Target, metal-sulfur cluster assembly factor: MQPADIPTALKHRLQRIEDPEMGLSILDLGLIYGFEEKDNAVRLTMTLTSPTCPMGGLITDQVEEALAACFPGKPTEVVVTFDPPWTPERMTDDAF

Starting antibody Fv, numbered sequentially along each chain: VH: QVQLVQSGAEVKKPGSSVKVSCKASGYNFELHFMNWVRQAPGQGLEWMGRVFALVGWTDYAEKFKKRVTITADKSTSTAYMELSSLRSEDTAVYYCARLALPGQDSDYWGQGTLVTVSS VL: EIVLTQSPDFQSVTPKEKVTITCSANSAVKSIYWYQQKPDQSPKLWVHGNNKLASGVPSRFSGSGSGTDFTLTINSLEAEDAATYYCHHENKKGATFGGGTKVEIK

The predicted pose of the binder on its target:
């Protein structure tokens, strides 16, 4: 996982969000690419295991809910990117 | 019903190569590692490497890195392990396996493929 | 690279007695899996996540340990438990098996 500055409360919520096909946490899969808290806004950058993941919307909706819960009253944004594309190299040791 | 079905036994001469196939069914082949593990007669299990079929990502044990090639064909849900420059000590049963990860309570192994290397 | 060292290599044990198998890693690992293998069969997952029995495994088996030292225990050996047991670890850099412990009925 690349973002070192994820607040503990957000990390705990993200840990509970799973990719339903793989049965693993999105944190253990390394799907979070970045997190920024600047001025009055919060942005989280993430990926999916494939651009055609049928459960991608479910996953991103859950991430939006986690951000809203941890940062009430602030604008939140979830950015989905495939640059770079995901590979198993991003999986953490907790995935194993 | 997850199944891993391997190709049949082979007899090879030293210096040649062998390619063992493993056809998977009953799960999403692309989203799981396929591992290759061998066992020489009377010996322990040796992990050789793995492939993640979605992107063809591979990871090899250092012992085999220069001689093994592991591939996957997504369209047929089939993984392959090719071992080159065979020696008599490569005589073993070769298994494919989907090994359990956290949150999983099952693993799945192929039936094994005996490869005999003799002159 | 993680190296798993099992001890002992071989045990011959009287029925109903306790069997203890150890697995030591050369550096700390989060989890160890245990496999049972009988002659001419594929290995079977026996314990996962250090201490969780796989489906169908009798309750006389237990796994324990953390860090570098892990143990598989059979509290009261039955004849059907005669087999070779392997510890296993997998991480993002690869996987490995211990050398195995053969358990026989005395």
């Amino acid at each position: 996982m690349q973002p070192a500055d994820i607040p503990t409360a957000l990390k705990h919520r993200l840990q509970r969000i799973e990719d339903p096909e793989m049965g693993l946490s999105i944190l253990d899969l390394g799907l979070i690419y970045g997190f920024e808290e600047k001025d009055n806004a919060v942005r989280l950058t993430m990926t999916l295991t494939s651009p055609t993941c049928p459960m991608g919307g479910l996953i991103t909706d859950q991430v939006e809910e986690a951000l809203a819960a941890c940062f009430p009253g602030k604008p939140t944004e979830v950015v989905v990117t495939f640059d770079p594309p995901w590979t198993p190299e991003r999986m953490t040791d907790d995935a194993f | 019903q997850v199944q891993l079905v391997q190709s049949g036994a082979e007899v090879k001469k030293p210096g040649s190569s062998v390619k063992v196939s493993c056809k998977a069914s009953g799960y999403n082949f692309e989203l799981h590692f396929m591992n290759w593990v061998r066992q020489a007669p009377g010996q322990g299990l040796e992990w050789m490497g793995r492939v993640f079929a979605l992107v063809g990502w591979t990871d090899y044990a250092e012992k085999f890195k220069k001689r093994v090639t592991i591939t996957a064909d997504k369209s047929t849900s089939t993984a392959y392990m090719e071992l080159s420059s065979l020696r008599s000590e490569d005589t073993a049963v070769y298994y494919c396996a989907r090994l359990a990860l956290p949150g999983q309570d099952s693993d799945y192994w192929g039936q094994g493929t005996l490869v005999t290397v003799s002159s | 690279e993680i190296v798993l060292t099992q001890s002992p290599d071989f045990q011959s044990v009287t029925p109903k007695e306790k069997v203890t198998i150890t697995c030591s890693a050369n550096s700390a690992v989060k989890s160890i899996y245990w496999y049972q293998q009988k002659p001419d069969q594929s290995p079977k997952l026996w314990v996962h996540g250090n201490n969780k029995l796989a489906s169908g495994v009798p309750s006389r088996f237990s796994g324990s340990g953390s860090g570098t030292d892990f143990t598989l225990t059979i509290n009261s050996l039955e004849a059907e438990d005669a087999a070779t047991y392997y510890c296993h670890h997998e991480n993002k850099k690869g996987a490995t098996f211990g050398g195995g412990t053969k358990v026989e009925i005395k």

The structures and binding effects described here are a model's plausible estimates, and none was measured.

The first step, heavy N28K/L31Y/V55F with light K92F, yielded a much looser predicted binder than its parent, the starting design. Light Lys92, in CDR-L3, had lain against target Asp93 and Phe96, its backbone hydrogen-bonded to Asp93. Heavy Leu31 had rested on target Glu21 and Met22, while heavy Asn28 and Val55 only grazed the surface. The variant could not be placed reliably, so no swap could be singled out, and the parent was kept.

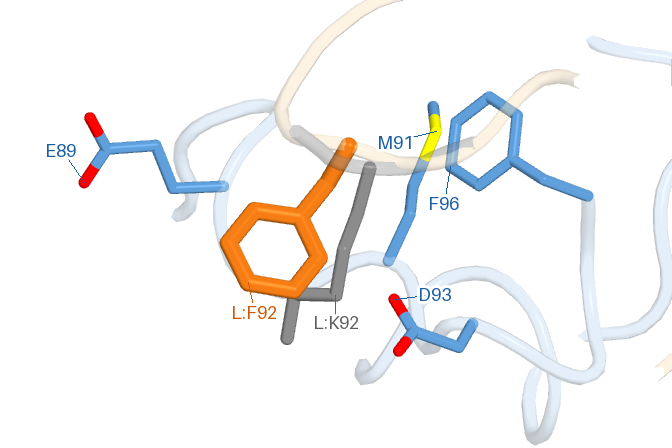
Light K92F with target Glu89, Met91, Asp93 and Phe96, showing the old side chain in gray, the new in orange and the target in blue. The close-ups each come from a single predicted structure, whose polar contacts are dashed; only those that persist from model to model count as bonds in the text.

Predicted binding after heavy F52L with light E90D was on par with the parent's. In CDR-H2, heavy Leu52 kept the phenylalanine's contacts with target Trp86 and Pro88 but not Met22, which heavy Leu31 also released. Light Asp90 met target Phe96 as the glutamate had. A smaller hydrophobic side chain appeared sufficient at heavy 52, but neither swap was adopted.

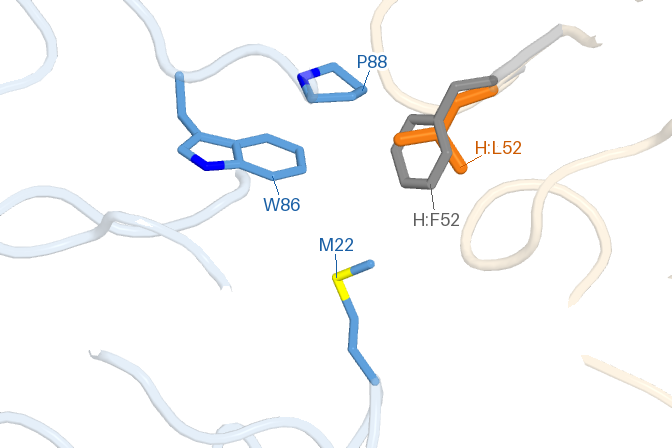
Heavy F52L with target Met22, Trp86 and Pro88.

After heavy F33M/R50W with light S31L/K92D, the binder showed a large loss in computed affinity. All of these positions had bordered target Phe96, and heavy Phe33 had also covered Pro88 and Met91. No trustworthy pose emerged. An aspartate at light 92 may have been repelled by target Asp93, though the other swaps could equally have disturbed the fit. The parent stood.

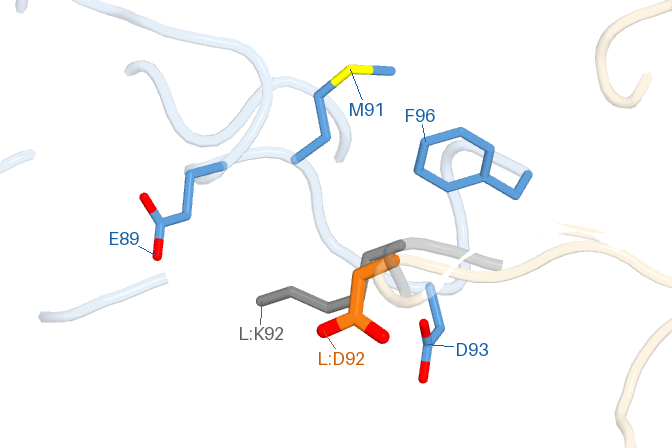
Light K92D with target Glu89, Met91, Asp93 and Phe96, the variant laid onto the parent's pose.

For heavy F33Y with light N91S, the predicted verdict was a large loss. Heavy Tyr33, in CDR-H1, kept target Phe96 but let go of Pro88 and Met91. Light Lys92 traded its hydrogen bond with target Asp93 for one to the Glu89 backbone. Since light 91 was peripheral before and after, the likelier cause was a hydroxyl pushed into a nonpolar patch. The pair was dropped.

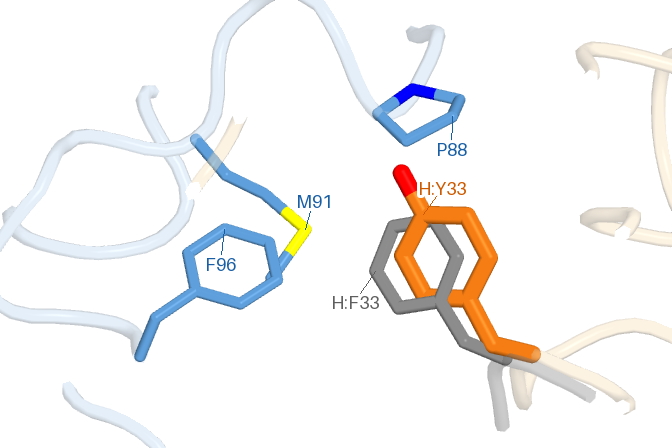
Heavy F33Y with target Pro88, Met91 and Phe96.

Heavy F33Y/F52Q with light Y33F/N91R was predicted to be strongly detrimental. The pose shifted, leaving heavy Tyr33 on target Pro88 alone. Polar heavy Gln52 met target Thr87 and Pro88 but missed Met22 and Trp86. Light Phe33 lost the tyrosine's faint touch on target Phe96, and light Arg91 stayed marginal. The result again cast suspicion on tyrosine at heavy 33 without isolating it, and the parent remained.

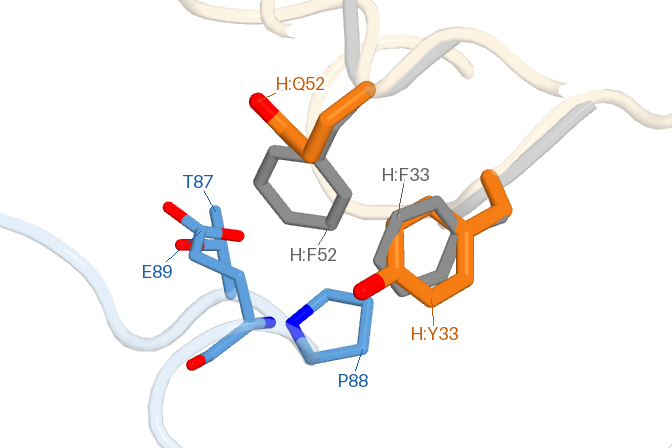
Heavy F52Q/F33Y with target Thr87, Pro88 and Glu89, the old binder laid onto the new pose.

Heavy P102M with light E90Q yielded a tighter predicted binder and became the parent. In CDR-H3, heavy Met102 kept the proline's contacts with target Ala95 and Phe96 and added a backbone-to-backbone hydrogen bond with Ala95. Proline lacks an amide hydrogen and restricts the backbone, so replacing it plausibly allowed that bond. Nearby, heavy Leu101 reached target Leu24, and heavy Gln104 bonded to the Met22 backbone. Light Gln90 stayed on target Phe96 while shedding a negative charge near an acidic stretch. Either swap could have contributed.

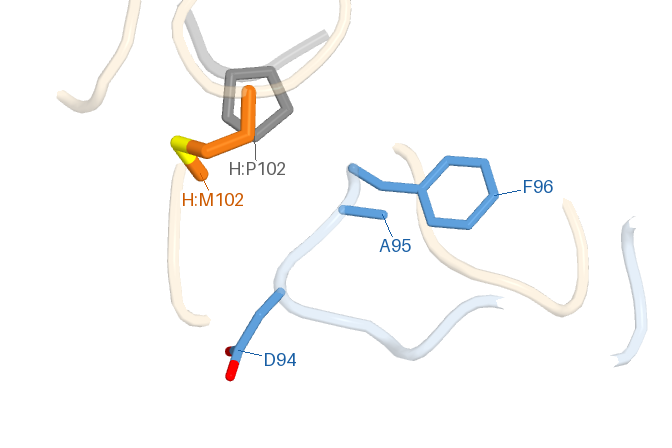
Heavy P102M with target Asp94, Ala95 and Phe96.

Modelled binding after light K30H/K92E was far worse than the parent's. Light Lys30, in CDR-L1, had formed a salt bridge with target Asp94, and light Lys92 had hydrogen-bonded to the target's Met91 backbone and to Asp93. The variant had no dependable pose. Removing both lysines and adding an acid probably suited this negatively charged helix poorly, and the swaps were discarded.

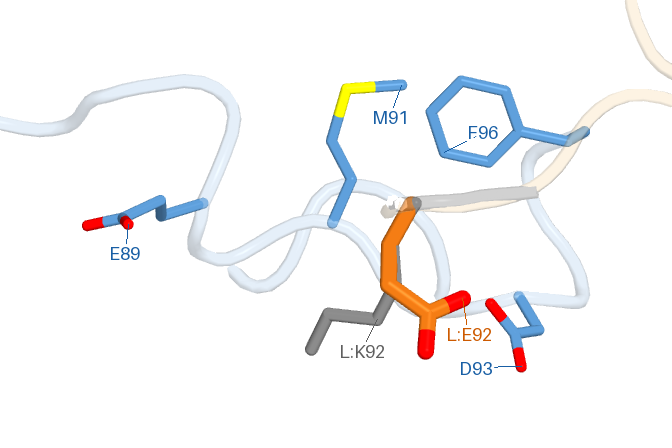
Light K92E with target Glu89, Met91, Asp93 and Phe96, the variant laid onto the parent's pose.

After light S31R/K92N, the binder showed a gain in predicted affinity, and both swaps were carried forward. Where the serine had only brushed target Phe96, light Arg31 hydrogen-bonded to the backbone of Asp93 and Phe96. Light Asn92 gave up target Asp93 but bonded to the backbone of Glu89 and Met91 and lay against Glu89 and Phe96. Light 92 therefore did not need lysine, at least with a new positive charge at light 31. Both new side chains could donate hydrogen bonds to exposed carbonyls, a plausible source of the gain.

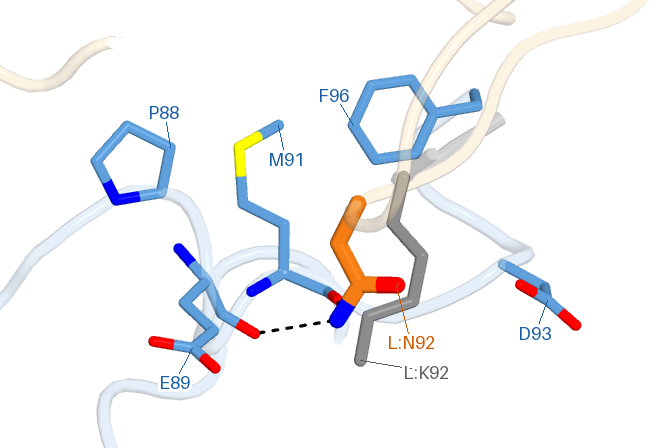
Light K92N with target Pro88, Glu89, Met91, Asp93 and Phe96.

The computed verdict on heavy L31E/F52V was a loss. Heavy Glu31 still touched target Glu21 but brought a negative charge close to it and to Asp19. Heavy Val52 reached only target Pro88, losing Met22 and Trp86. Repulsion and an undersized side chain were both credible causes, and the parent was retained.

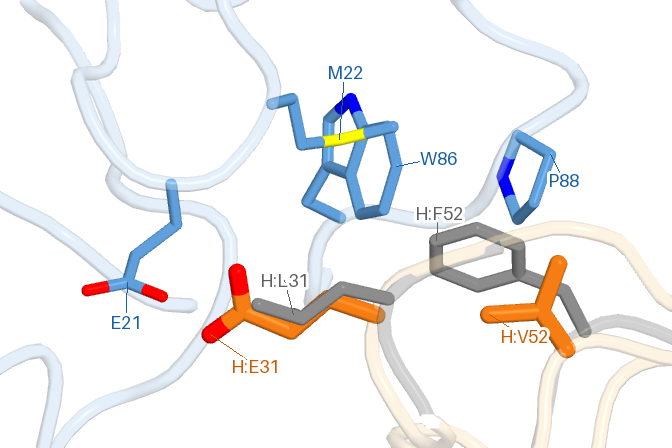
Heavy L31E/F52V with target Glu21, Met22, Trp86 and Pro88.

Heavy L101E with light N91H was likely neutral for predicted binding. Heavy Glu101 only skimmed target Ala95 and Phe96, where the leucine had sat firmly on Phe96, and light His91 remained at the fringe. Heavy Met102 left target Phe96 for Leu24 and Met91, which may have compensated. Leucine at heavy 101 looked dispensable, but the parent did not change.

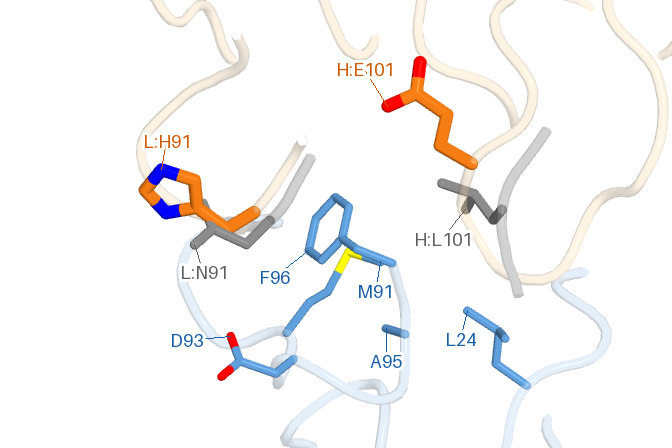
Heavy L101E and light N91H with target Leu24, Met91, Asp93, Ala95 and Phe96.

Heavy F52L/L54P yielded a looser modelled binder and was set aside. Heavy Leu52 again held target Trp86 and Pro88 without Met22. Heavy Leu54 had leaned on target Thr49 and Ser50, whereas the proline made no lasting contact. Because F52L had been tolerated on an earlier parent, the proline was the stronger suspect, through lost contact or a constrained CDR-H2.

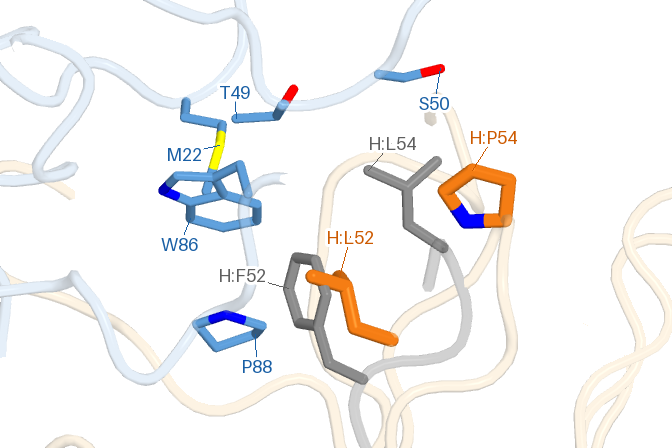
Heavy F52L/L54P with target Met22, Thr49, Ser50, Trp86 and Pro88.

Predicted binding after heavy V55I/W57A was worse than the parent's. Heavy Trp57 had spread across target Thr87, Pro88 and Glu89, and the alanine hardly reached Pro88. Heavy Ile55 settled onto target Thr87 and Pro88, but apparently could not replace the broad indole ring. Neither swap was kept.

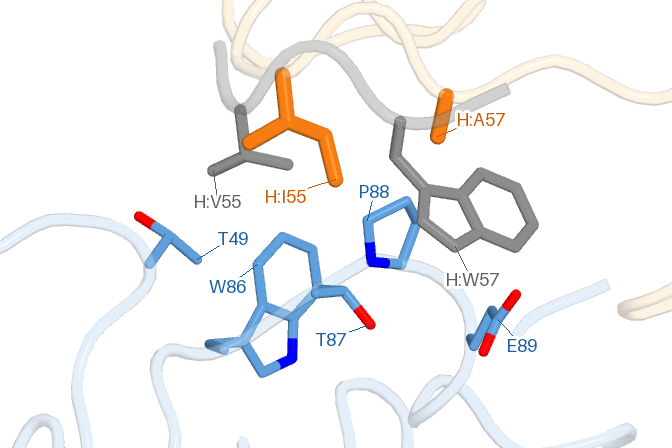
Heavy V55I/W57A with target Thr49, Trp86, Thr87, Pro88 and Glu89.

After heavy F52L/L99M/L101N/G103A, the binder showed a gain in computed affinity and became the parent. Heavy Ala103 met target Leu24, where the glycine had made no stable contact. Heavy Leu52 kept target Trp86 and Pro88, while heavy Leu31 picked up Met22 and heavy Val55 closed on Trp86. Heavy Asn101 loosened the hold on target Phe96, and heavy 99 stayed clear of the target. The added methyl at heavy 103 may have helped through contact or by steadying the loop, but no variant separated these swaps.

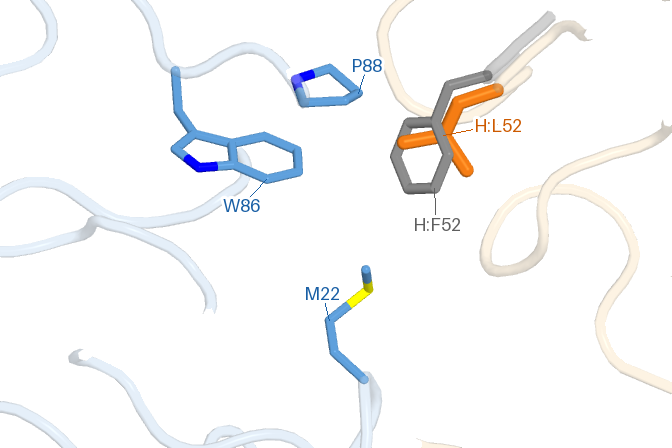
Heavy F52L with target Met22, Trp86 and Pro88.

For heavy R50Y with light N91I, the predicted verdict was a loss, and the parent stayed. Heavy 50 exchanged a glancing contact with target Phe96 for one with Pro88, and light Ile91 grazed target Asp93 and Phe96 as the asparagine had. The contacts did not explain the decline.

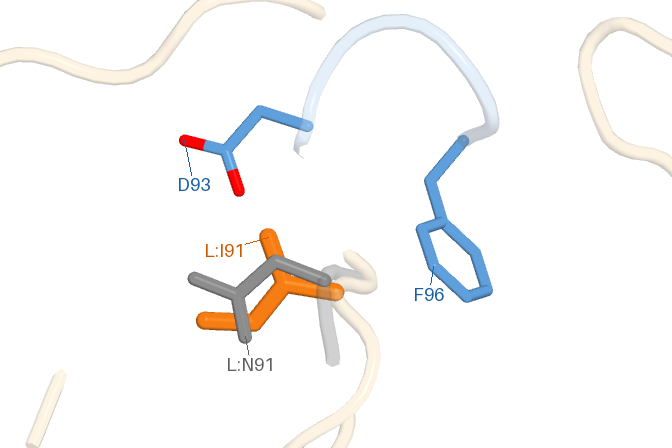
Light N91I with target Asp93 and Phe96.

Heavy L31G/A103D was predicted to be neutral and was not adopted. Heavy Gly31 largely withdrew from target Glu21 and Met22, heavy Asp103 left Leu24, and heavy Met102 lost its bond to Ala95. Meanwhile, heavy Asn28 bonded to the target's Glu21 backbone, heavy Leu54 reached Glu21, and heavy Leu52 reached Met22. These gains may have offset the losses, suggesting an adaptable edge of the interface.

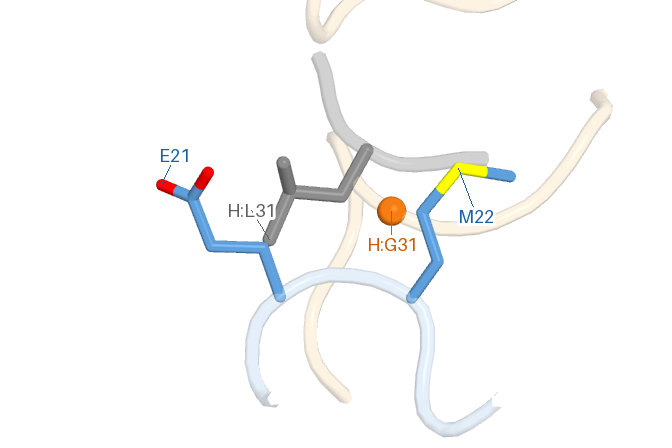
Heavy L31G with target Glu21 and Met22.

The best design carried heavy F52L/L99M/L101N/P102M/G103A and light S31R/E90Q/K92N. It was predicted to bind far better than the start, with a confidently modelled interface.

Final sequence: VH: QVQLVQSGAEVKKPGSSVKVSCKASGYNFELHFMNWVRQAPGQGLEWMGRVLALVGWTDYAEKFKKRVTITADKSTSTAYMELSSLRSEDTAVYYCARMANMAQDSDYWGQGTLVTVSS VL: EIVLTQSPDFQSVTPKEKVTITCSANSAVKRIYWYQQKPDQSPKLWVHGNNKLASGVPSRFSGSGSGTDFTLTINSLEAEDAATYYCHHQNNKGATFGGGTKVEIK

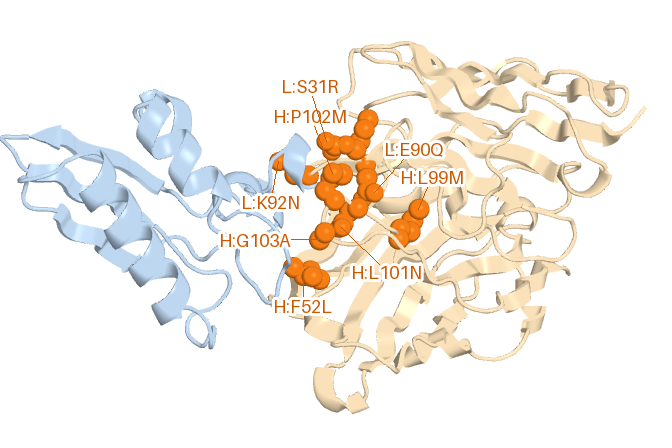
The final complex, with the target in pale blue, the binder in pale orange and side chains that differ from the start as orange spheres.

The predictions favored hydrophobic cover over the target's Trp86, Pro88, Met91 and Phe96, supplied by phenylalanine at heavy 33, leucine or phenylalanine at heavy 52 and tryptophan at heavy 57, with leucine at heavy 54 reaching Thr49. Around the acidic stretch from target Glu89 to Phe96, they favored positive charges and hydrogen-bond donors: light Lys30 for Asp94, and light Arg31, Tyr33 and Asn92 for the backbone. Heavy Met102 on target Ala95 and neutral light Gln90 on Phe96 completed that face. Heavy 101 and 103 were more forgiving.

The changes to avoid, each seen only in combination, were tyrosine at heavy 33 or 50, valine or glutamine at heavy 52, proline at heavy 54 and alanine at heavy 57. The predictions also disfavored an acid at heavy 31, an acid or phenylalanine at light 92, and loss of the lysine at light 30.